# An antibody Fv against a Treponema VapC toxin

A proline, the residue whose side chain closes into a ring with its own backbone, sits in a surface loop of this target, a type II toxin-antitoxin system VapC family toxin from Treponema. The starting antibody Fv lies across that loop and the neighboring helices. Every structure and outcome described here comes from a predictive model, with no binding measured.

Target sequence: MFLSAITIAELEYGVSKSQCREKNRRALLDFCADFTNIIDFTTEDTETYGMIRAYLENKGIPIGPFDTQIAAQALARNLTVVTNNIREFSRIPGLKVEDWTKES

Starting design: VH: EVKLEESGGGLVQPGGSMKLSCAASGFTFNNLEINWVRQSPEKGLEWVAEININKKKEAIYYAESVKERFTILRDDSKSSVYLQMNSLRAEDTGIYYCSREQPYIDDDYDEPIFVWGAGTTVTVSS VL: DIQMTQSPTSLSASVGETVTITCRTSENGFFPFTWYQQKQGKSPQVLVYNTHKLKDGVPSRFSGSGSGTQYSLKINSLQPEDFGTYYCQHSDISSSTFGGGTKLEIK

Predicted complex (target, then binder):
Amino acid sequence: MFLSAITIAELEYGVSKSQCREKNRRALLDFCADFTNIIDFTTEDTETYGMIRAYLENKGIPIGPFDTQIAAQALARNLTVVTNNIREFSRIPGLKVEDWTKES
Amino acid sequence: EVKLEESGGGLVQPGGSMKLSCAASGFTFNNLEINWVRQSPEKGLEWVAEININKKKEAIYYAESVKERFTILRDDSKSSVYLQMNSLRAEDTGIYYCSREQPYIDDDYDEPIFVWGAGTTVTVSS
Amino acid sequence: DIQMTQSPTSLSASVGETVTITCRTSENGFFPFTWYQQKQGKSPQVLVYNTHKLKDGVPSRFSGSGSGTQYSLKINSLQPEDFGTYYCQHSDISSSTFGGGTKLEIK
């Protein structure tokens, strides 16, 4: 099971702007503890990022830059993206995408 | 309904010229990809050329085998794309299709639209 | 340009069998694969796009897979209407390449 550090960064933003910062940080730490693979965006992902972005712009269907980076991580490693944003990720050729419906 | 219709094929001598038409209906030219693909018994399907229109910016690409001999032209008033073929050779003989993929256009989760014409036959022979 | 090899060139199989058609590219690629079926005298029809996605209305016995340099179309439980010619297509921003085709005949 893989979790992108980019996803964590977005969740950290949500924690930092919330009124219940300490409670929400604990919940985030508990959520992250369920994952054995937290994947950073590194130089090995950069070529794939460029290819995805250029392709989507050429087709007139760009997605957000953070989603593009997450897609690059998954494609470079042949992993499946688990997201509630199926629509945007499904635009990316060859990307395996699953809807996250698991809750604890 | 989106439709494509090719026309303009026929018999032509080597070294001659011919212009094919791809008439489109049901299209918007804001986000459009039109491809020319040809087919022969020897080579099967072979991509020939593409015009891609993305928010008024146009890009045109050609297969190496036809580069500098073939030119894509467009006429928005007739909703048509043309393939001007010059210096024709025997190996250019085949059925020429125009095909189109329209990418997702709005925020809904929809598959792209795929359309192929029925084809027009080009025969390059003495 | 990326070179592509589609195999097998022809295939004979019985109804109910599972068959696999493979395309290999000369270079690692990101860009999409499209699989087509063509019946005699008709234009090609898309079966699978974006490497994995089944076009609406195509039976679920068809599936596409692959990454890197190897891509496959699988047909489970072959039906009589599945005979015809199959092509793969690899597209990038500035060019496209079709496989040489696979003629599928039903025994």
């Amino acid at each position: 099971m893989f979790l992108s550090a980019i996803t964590i960064a977005e969740l950290e933003y949500g924690v930092s702007k919330s009124q219940c910062r300490e409670k929400n940080r604990r919940a985030l730490l508990d959520f992250c503890a369920d994952f054995t693979n937290i994947i950073d965006f590194t130089t090995e992902d950069t070529e794939t990022y460029g290819m995805i972005r250029a392709y989507l712009e050429n087709k007139g269907i760009p997605i957000g830059p953070f989603d593009t980076q997450i897609a690059a991580q998954a494609l470079a490693r042949n992993l499946t993206v688990v997201t509630n944003n199926i629509r945007e990720f499904s635009r990316i050729p060859g990307l395996k995408v699953e809807d996250w419906t698991k809750e604890s | 309904e989106v439709k494509l219709e090719e026309s303009g094929g026929g018999l032509v001598q080597p070294g001659g010229s011919m212009k094919l038409s791809c008439a489109a209906s049901g299209f918007t030219f804001n986000n459009l990809e039109i491809n020319w693909v040809r087919q022969s018994p020897e080579k099967g399907l072979e991509w020939v050329a593409e015009i891609n229109i993305n928010k008024k910016k146009e890009a045109i690409y050609y297969a190496e085998s036809v580069k500098e001999r073939f030119t894509i032209l467009r006429d928005d008033s007739k909703s048509s794309v043309y393939l001007q073929m010059n210096s024709l050779r025997a190996e250019d003989t085949g059925i020429y299709y125009c095909s189109r993929e329209q990418p997702y256009i709005d925020d809904d989760y929809d598959e792209p639209i795929f359309v192929w014409g029925a084809g027009t036959t080009v025969t390059v022979s003495s | 340009d990326i070179q592509m090899t589609q195999s097998p060139t022809s295939l004979s199989a019985s109804v109910g069998e599972t068959v696999t058609i493979t395309c290999r590219t000369s270079e690692n690629g990101f860009f999409p694969f499209t699989w087509y079926q063509q019946k005699q005298g008709k234009s090609p029809q898309v079966l699978v796009y974006n490497t994995h996605k089944l076009k609406d209305g195509v039976p679920s016995r068809f599936s596409g897979s692959g990454s890197g340099t190897q891509y496959s179309l699988k047909i489970n439980s072959l039906q009589p209407e599945d005979f015809g010619t199959y092509y793969c297509q690899h597209s990038d921003i500035s060019s496209s390449t079709f496989g040489g085709g696979t003629k599928l005949e039903i025994k």

Numbering runs sequentially along each chain. Binder residues are labeled heavy or light, and their partners belong to the target.

At the start, the light chain covers target Pro93 and the helical residues Met51, Tyr55 and Leu75. The heavy chain meets target Asn58, Lys59, Ile61, Arg87 and Arg91. Each design is made from, and compared with, the best one so far, called the reference.

## The light chain at the proline loop

The first design is light Pro32→Tyr + light Lys53→Tyr. The proline rests against target Tyr55 and Pro93, and the lysine hydrogen-bonds to the backbone of target Ser90. Predicted affinity increases, and this design becomes the reference.

Light Tyr32 keeps the contact with Pro93, while light Tyr53 lies against target Ser90 and Val97 and hydrogen-bonds to the backbone of Leu95 and Val97. Light Asn50 now has hydrogen bonds to the backbone of target Ser90, Ile92 and Gly94, although a few contacts nearby are lost. Tyrosine offers a broad ring and a polar tip, which plausibly suits exposed backbone among nonpolar side chains, but the gain belongs to the pair.

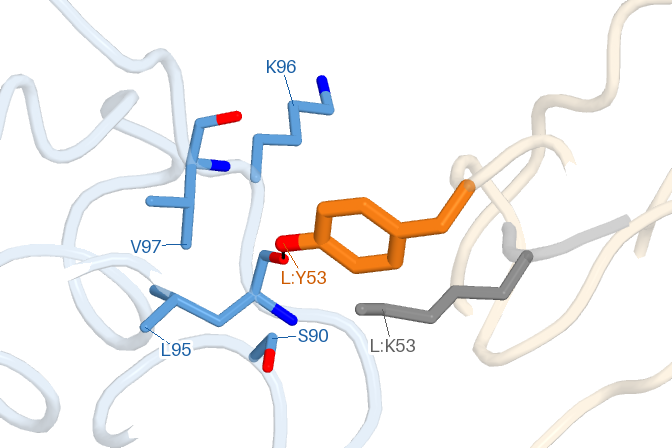
Light Lys53→Tyr beside target Ser90, Leu95, Lys96 and Val97, with the old side chain gray, the new one orange and target residues blue. The close-ups each come from a single predicted structure, whose polar contacts are dashed; a bond that most other predictions lack is treated as absent in the text.

Light Asn50→Phe replaces the asparagine that makes those backbone bonds and touches target Pro93. The modelled interaction loses a great deal of strength against the reference, and the substitution is dropped. No reliable bound arrangement emerges, so there are no new contacts to read. A phenyl ring cannot replace the amide's hydrogen bonds and may also be too large for the space.

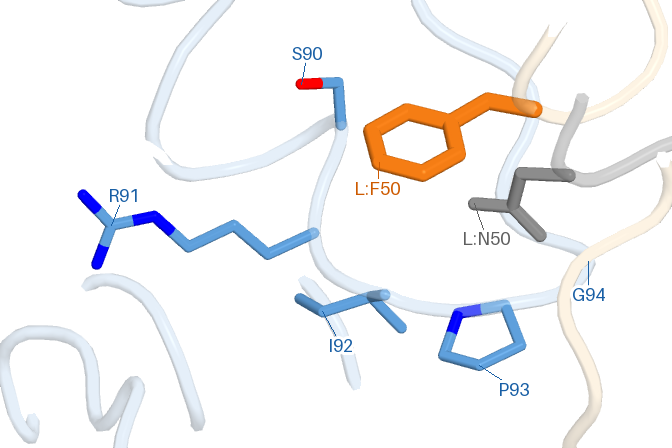
Light Asn50→Phe with target residues Ser90 through Gly94.

Next door, light Thr51→Asn changes a residue that only grazes target Gly94. The substitution leaves predicted affinity about unchanged, and the reference stands. The asparagine finds no lasting partner, suggesting that this position contributes little directly. Elsewhere, heavy Asp107 moves its salt bridge from target Arg87 to Arg91.

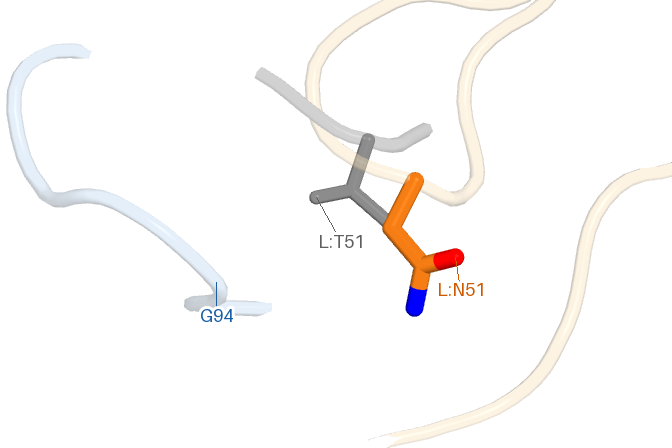
Light Thr51→Asn near target Gly94.

## Heavy CDR3 and the target arginines

Heavy Ile105→Trp enlarges a side chain in marginal contact with target Arg87, Ser90 and Arg91. The computed affinity roughly equals that of the reference, so isoleucine stays. The indole settles against target Ile86 and Arg87, showing that the model has room for it, but added contact need not bring added strength.

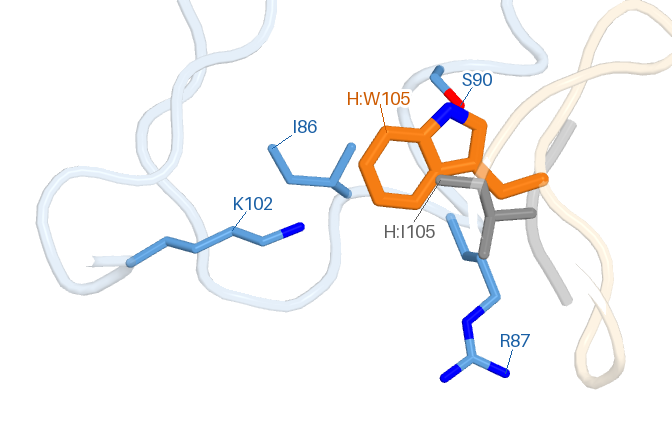
Heavy Ile105→Trp among target Ile86, Arg87, Ser90 and Lys102.

Heavy Tyr104→Pro removes a ring that lies against target Ile61 and Arg91. Predicted affinity is essentially maintained, and the reference is kept. The new proline touches target Arg87 and forms a backbone hydrogen bond to Arg91, while heavy Pro103 takes over the contact with Ile61. The loop appears able to compensate by sharing out its contacts differently.

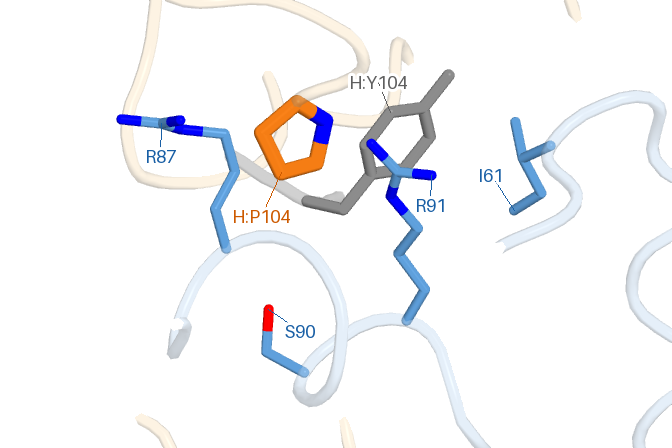
Heavy Tyr104→Pro with target Ile61, Arg87, Ser90 and Arg91.

## Across the heavy and light loops

Heavy Leu32→Tyr alters a CDR1 residue with no stable target contact. The modelled interaction gains strength, making this design the reference. The tyrosine has no steady partner either. Heavy Asp106 gains a backbone hydrogen bond to target Arg87, while heavy Asp107 loses its salt bridge to that arginine and light Tyr53 loses its nonpolar contact with target Val97. An indirect effect on loop shape is possible, but the contacts do not explain the gain.

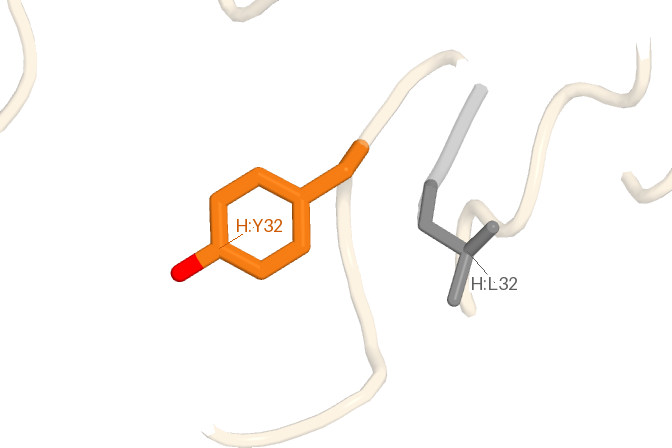
Heavy Leu32→Tyr, with no target residue close enough to be drawn.

Heavy Tyr104→Phe + light Tyr53→Arg changes the ring against target Ile61 and Arg91 and the ring bonded to the backbone of Leu95 and Val97. Together they lower predicted affinity, and neither is kept.

The phenylalanine preserves the old contacts, whereas the arginine holds Val97 but releases Leu95. Target Arg87 also loses its backbone bond with heavy Asp106 and a salt bridge with heavy Asp110. Since heavy position 104 tolerates even proline, the light-chain change is the likelier cause, though it is not tested alone.

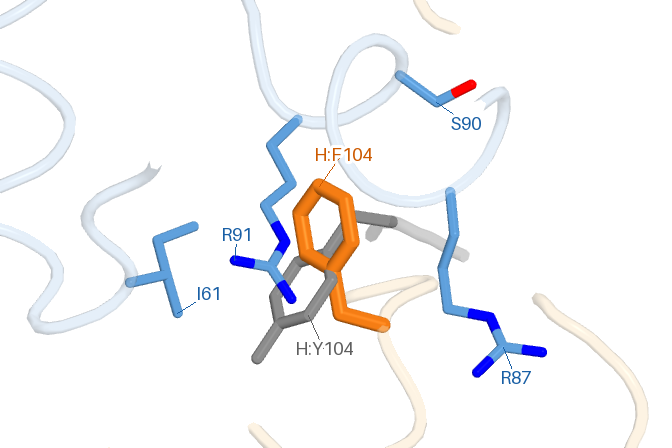
Heavy Tyr104→Phe with target Ile61, Arg87, Ser90 and Arg91.

In heavy Glu33→Tyr + light Phe31→Trp, the glutamate being replaced forms a salt bridge with target Lys59, and the phenylalanine just brushes Pro93 and Gly94. The expected affinity trails that of the reference, which is retained. Heavy Tyr33 lies against Lys59 but cannot pair with its charge, and the tryptophan makes no more contact than its predecessor. The lost salt bridge is a plausible cost, although extra bulk at light position 31 may also matter.

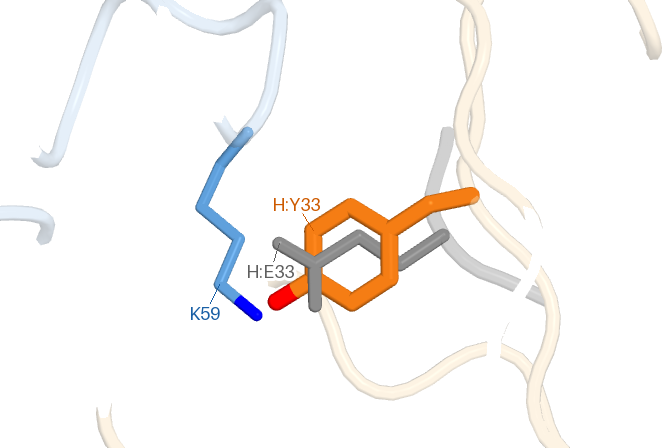
Heavy Glu33→Tyr beside target Lys59, with the old binder superimposed on the new pose.

## Heavy CDR2 and the rim of the site

Heavy Glu58→Tyr replaces an acid with no persistent target partner. Predicted affinity decreases, so the glutamate stays. The tyrosine also lacks a partner, but the salt bridge between heavy Asp110 and target Arg87 disappears. The contacts leave unclear how the substitution produces that change.

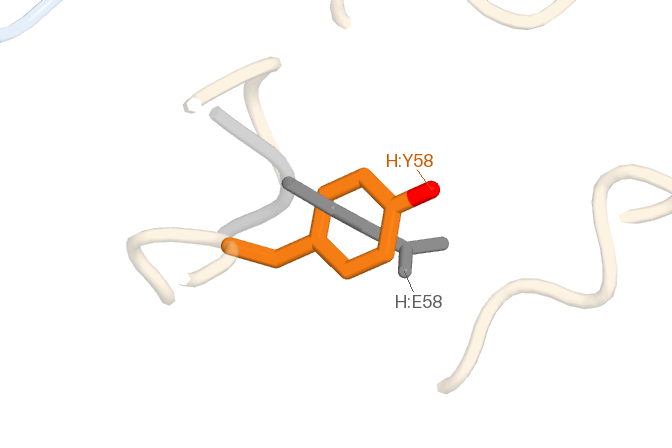
Heavy Glu58→Tyr, with no target residue within drawing range.

Heavy Lys57→Arg + heavy Asp106→Val changes a lysine without steady contact and the aspartate whose backbone bonds to target Arg87. The modelled interaction loses strength against the reference, and the pair is set aside.

The new arginine hydrogen-bonds to the backbone of target Glu57 and touches Gly60. The valine, however, only skims Arg87 and Arg91, and both the backbone bond and the heavy Asp110 salt bridge are gone. A looser hold on Arg87 may outweigh the new contacts, though the two substitutions cannot be separated.

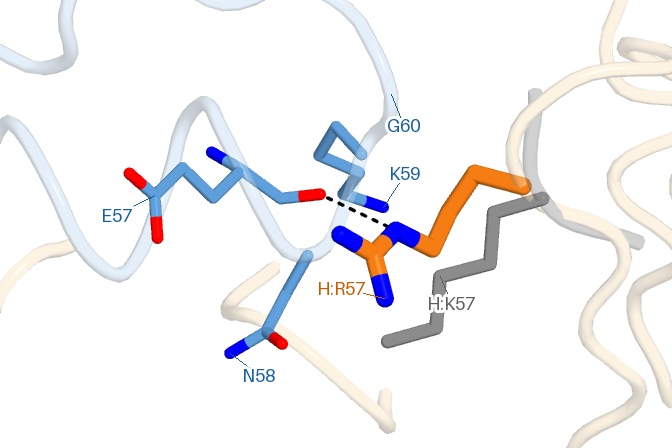
Heavy Lys57→Arg beside target Glu57, Asn58, Lys59 and Gly60.

Light Phe31→Gly removes the side chain that brushes target Pro93 and Gly94. This raises predicted affinity, and the design becomes the reference. The glycine makes only faint contact with Tyr55 and Pro93, while light Ile93 gains contact with target Lys59. Removing an underused ring, or freeing the backbone, may let neighboring residues settle better. That reading also fits the weaker prediction for the design carrying tryptophan here.

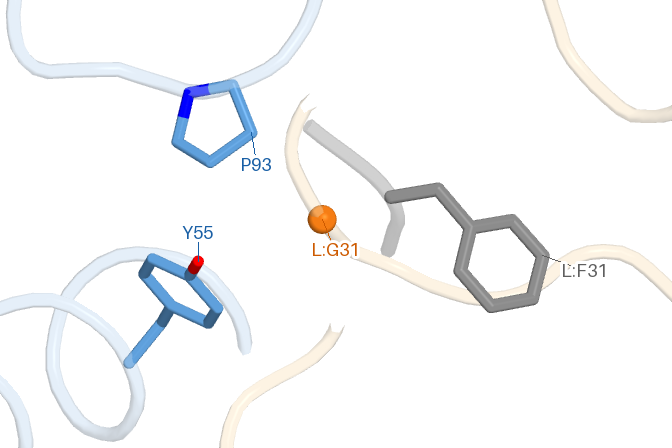
Light Phe31→Gly near target Tyr55 and Pro93.

Heavy Lys56→Val + light His52→Tyr replaces a lysine with no regular partner and a histidine that bonds to the backbone of target Gly94 and lies against Lys96. The computed affinity exceeds that of the reference, and both substitutions are carried forward.

The valine sits at the fringe of target Glu57 and Gly60. The tyrosine gives up the hydrogen bond but covers Leu95 as well as Lys96, while light Tyr32 loses a packing contact with target Arg91. Broader ring contact may help, as may removing a positive charge near a lysine-bearing part of the target. Neither effect is isolated.

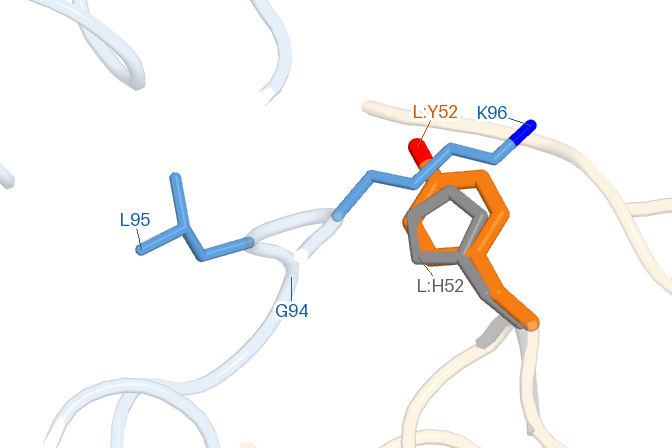
Light His52→Tyr against target Gly94, Leu95 and Lys96.

## The central loops of both chains

Heavy Gln102→Pro + heavy Ile105→Asp changes a glutamine without stable contact and an isoleucine that by now rests on target Arg87 and bonds through its backbone to Arg91. Predicted affinity decreases, and the reference stands.

The proline reaches target Ile61, and heavy Glu101 gains a salt bridge with Lys59. The aspartate keeps the backbone bond but loses the packing against Arg87, without forming a salt bridge. An arginine has a hydrocarbon stem as well as a charged tip, and this position may serve the stem, which would fit the earlier tolerance of tryptophan.

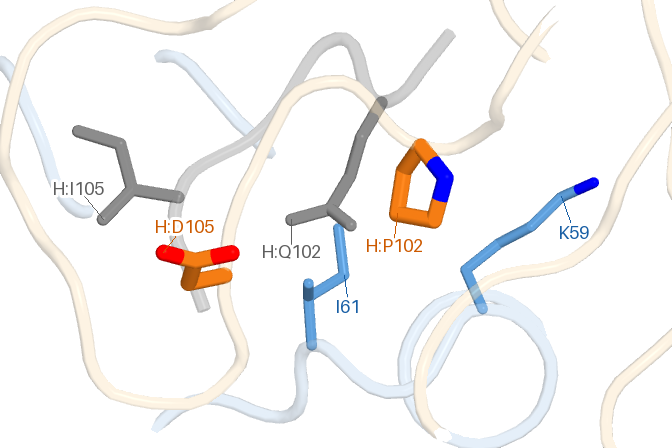
Heavy Gln102→Pro + heavy Ile105→Asp with target Lys59 and Ile61, the old binder superimposed on the new pose.

Light Asn50→Val puts a similarly sized side chain in place of the amide that touches target Pro93 and bonds to the backbone of Ser90, Ile92 and Gly94. The modelled interaction loses strength, so asparagine is retained. Valine still touches Pro93 but makes none of those bonds. Taken with phenylalanine, this suggests that the position needs hydrogen bonding and that bulk adds a further penalty.

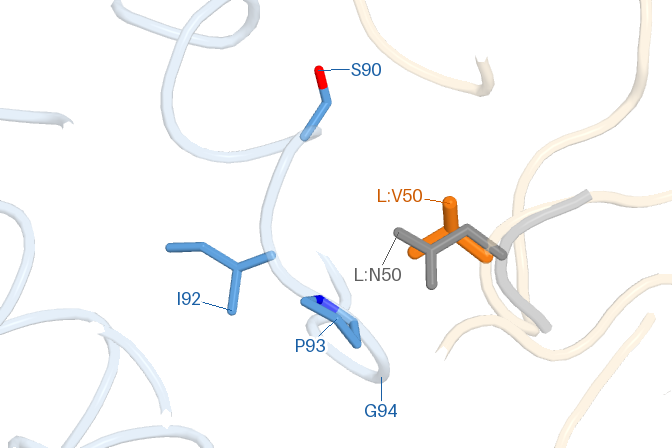
Light Asn50→Val with target Ser90, Ile92, Pro93 and Gly94.

Heavy Glu101→Asp + heavy Ile105→Asp shortens an acid with no steady partner and again replaces the isoleucine that meets target Arg87 and Arg91. The pair lowers predicted affinity and is not adopted.

Heavy Asp101 remains unpaired, and heavy Asp105 scarcely reaches Arg87. The backbone bonds from heavy positions 105 and 106 are lost, although heavy Asn52 gains one to the backbone of target Asn58. Aspartate at 105 is common to this design and the one with heavy Pro102, which makes it suspect without proving it responsible.

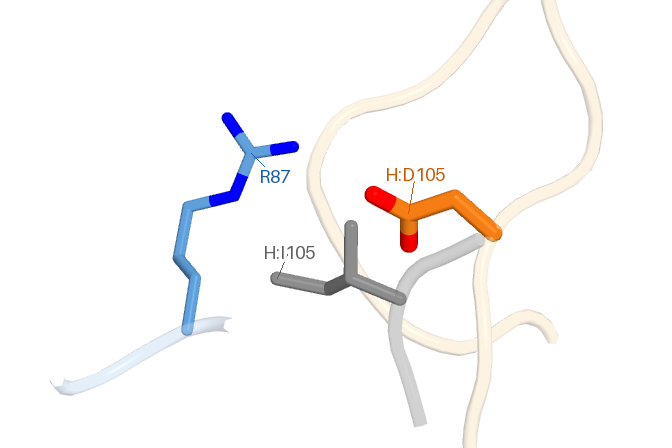
Heavy Ile105→Asp near target Arg87, with the old binder superimposed on the new pose.

Light Ser94→Asp adds a charge at a CDR3 position with no sustained target contact. The expected affinity about equals that of the reference, and serine stays. The aspartate finds no partner, so its charge probably contributes little, and light Asn50 loses its bond to target Ser90 without evident cost.

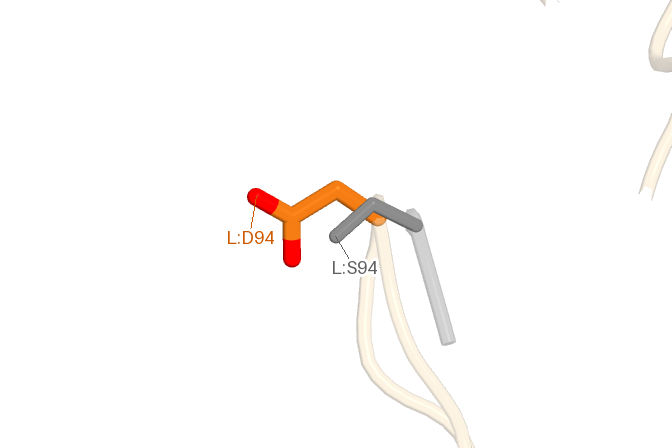
Light Ser94→Asp, with no target residue near enough to be shown.

## The assembled interface

The best design overall carries heavy Leu32→Tyr + heavy Lys56→Val + light Phe31→Gly + light Pro32→Tyr + light His52→Tyr + light Lys53→Tyr. It is predicted to bind far better than the starting design, although confidence in its modelled interface is only moderate.

Final design: VH: EVKLEESGGGLVQPGGSMKLSCAASGFTFNNYEINWVRQSPEKGLEWVAEININKVKEAIYYAESVKERFTILRDDSKSSVYLQMNSLRAEDTGIYYCSREQPYIDDDYDEPIFVWGAGTTVTVSS VL: DIQMTQSPTSLSASVGETVTITCRTSENGFGYFTWYQQKQGKSPQVLVYNTYYLKDGVPSRFSGSGSGTQYSLKINSLQPEDFGTYYCQHSDISSSTFGGGTKLEIK

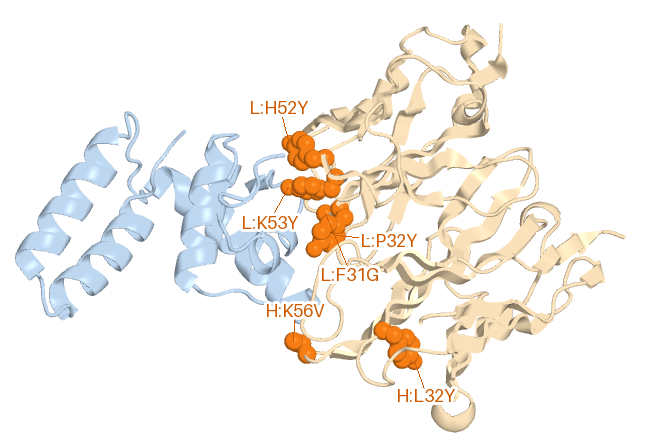
The final complex, with the target pale blue, the binder pale orange and side chains that differ from the start shown as orange spheres.

Along the target segment from Ser90 to Val97, the predictions favor a compact hydrogen-bonding side chain, light Asn50, surrounded by tyrosines at light 32, 52 and 53. Light Phe30 and Ile93, never varied, supply nonpolar cover around target Tyr55, with the phenylalanine extending to Met51, Ile52 and Leu75. Glycine is preferred at light 31, and tyrosine at heavy 32 despite its lack of direct contact.

The target's basic residues are met by acids: heavy Glu33 at Lys59, heavy Asp107 at Arg91 and heavy Asp110 at Arg87. Beside them, the predictions favor retaining a nonpolar side chain at heavy 105 and the backbone bond from heavy Asp106, while heavy 104 is more permissive.

Most clearly, the predictions argue against nonpolar replacements for light Asn50, especially bulky ones. They also disfavor tyrosine in place of heavy Glu58 and, less certainly because the substitutions come in pairs, arginine at light 53, loss of the heavy Glu33 salt bridge, and an acid at heavy 105.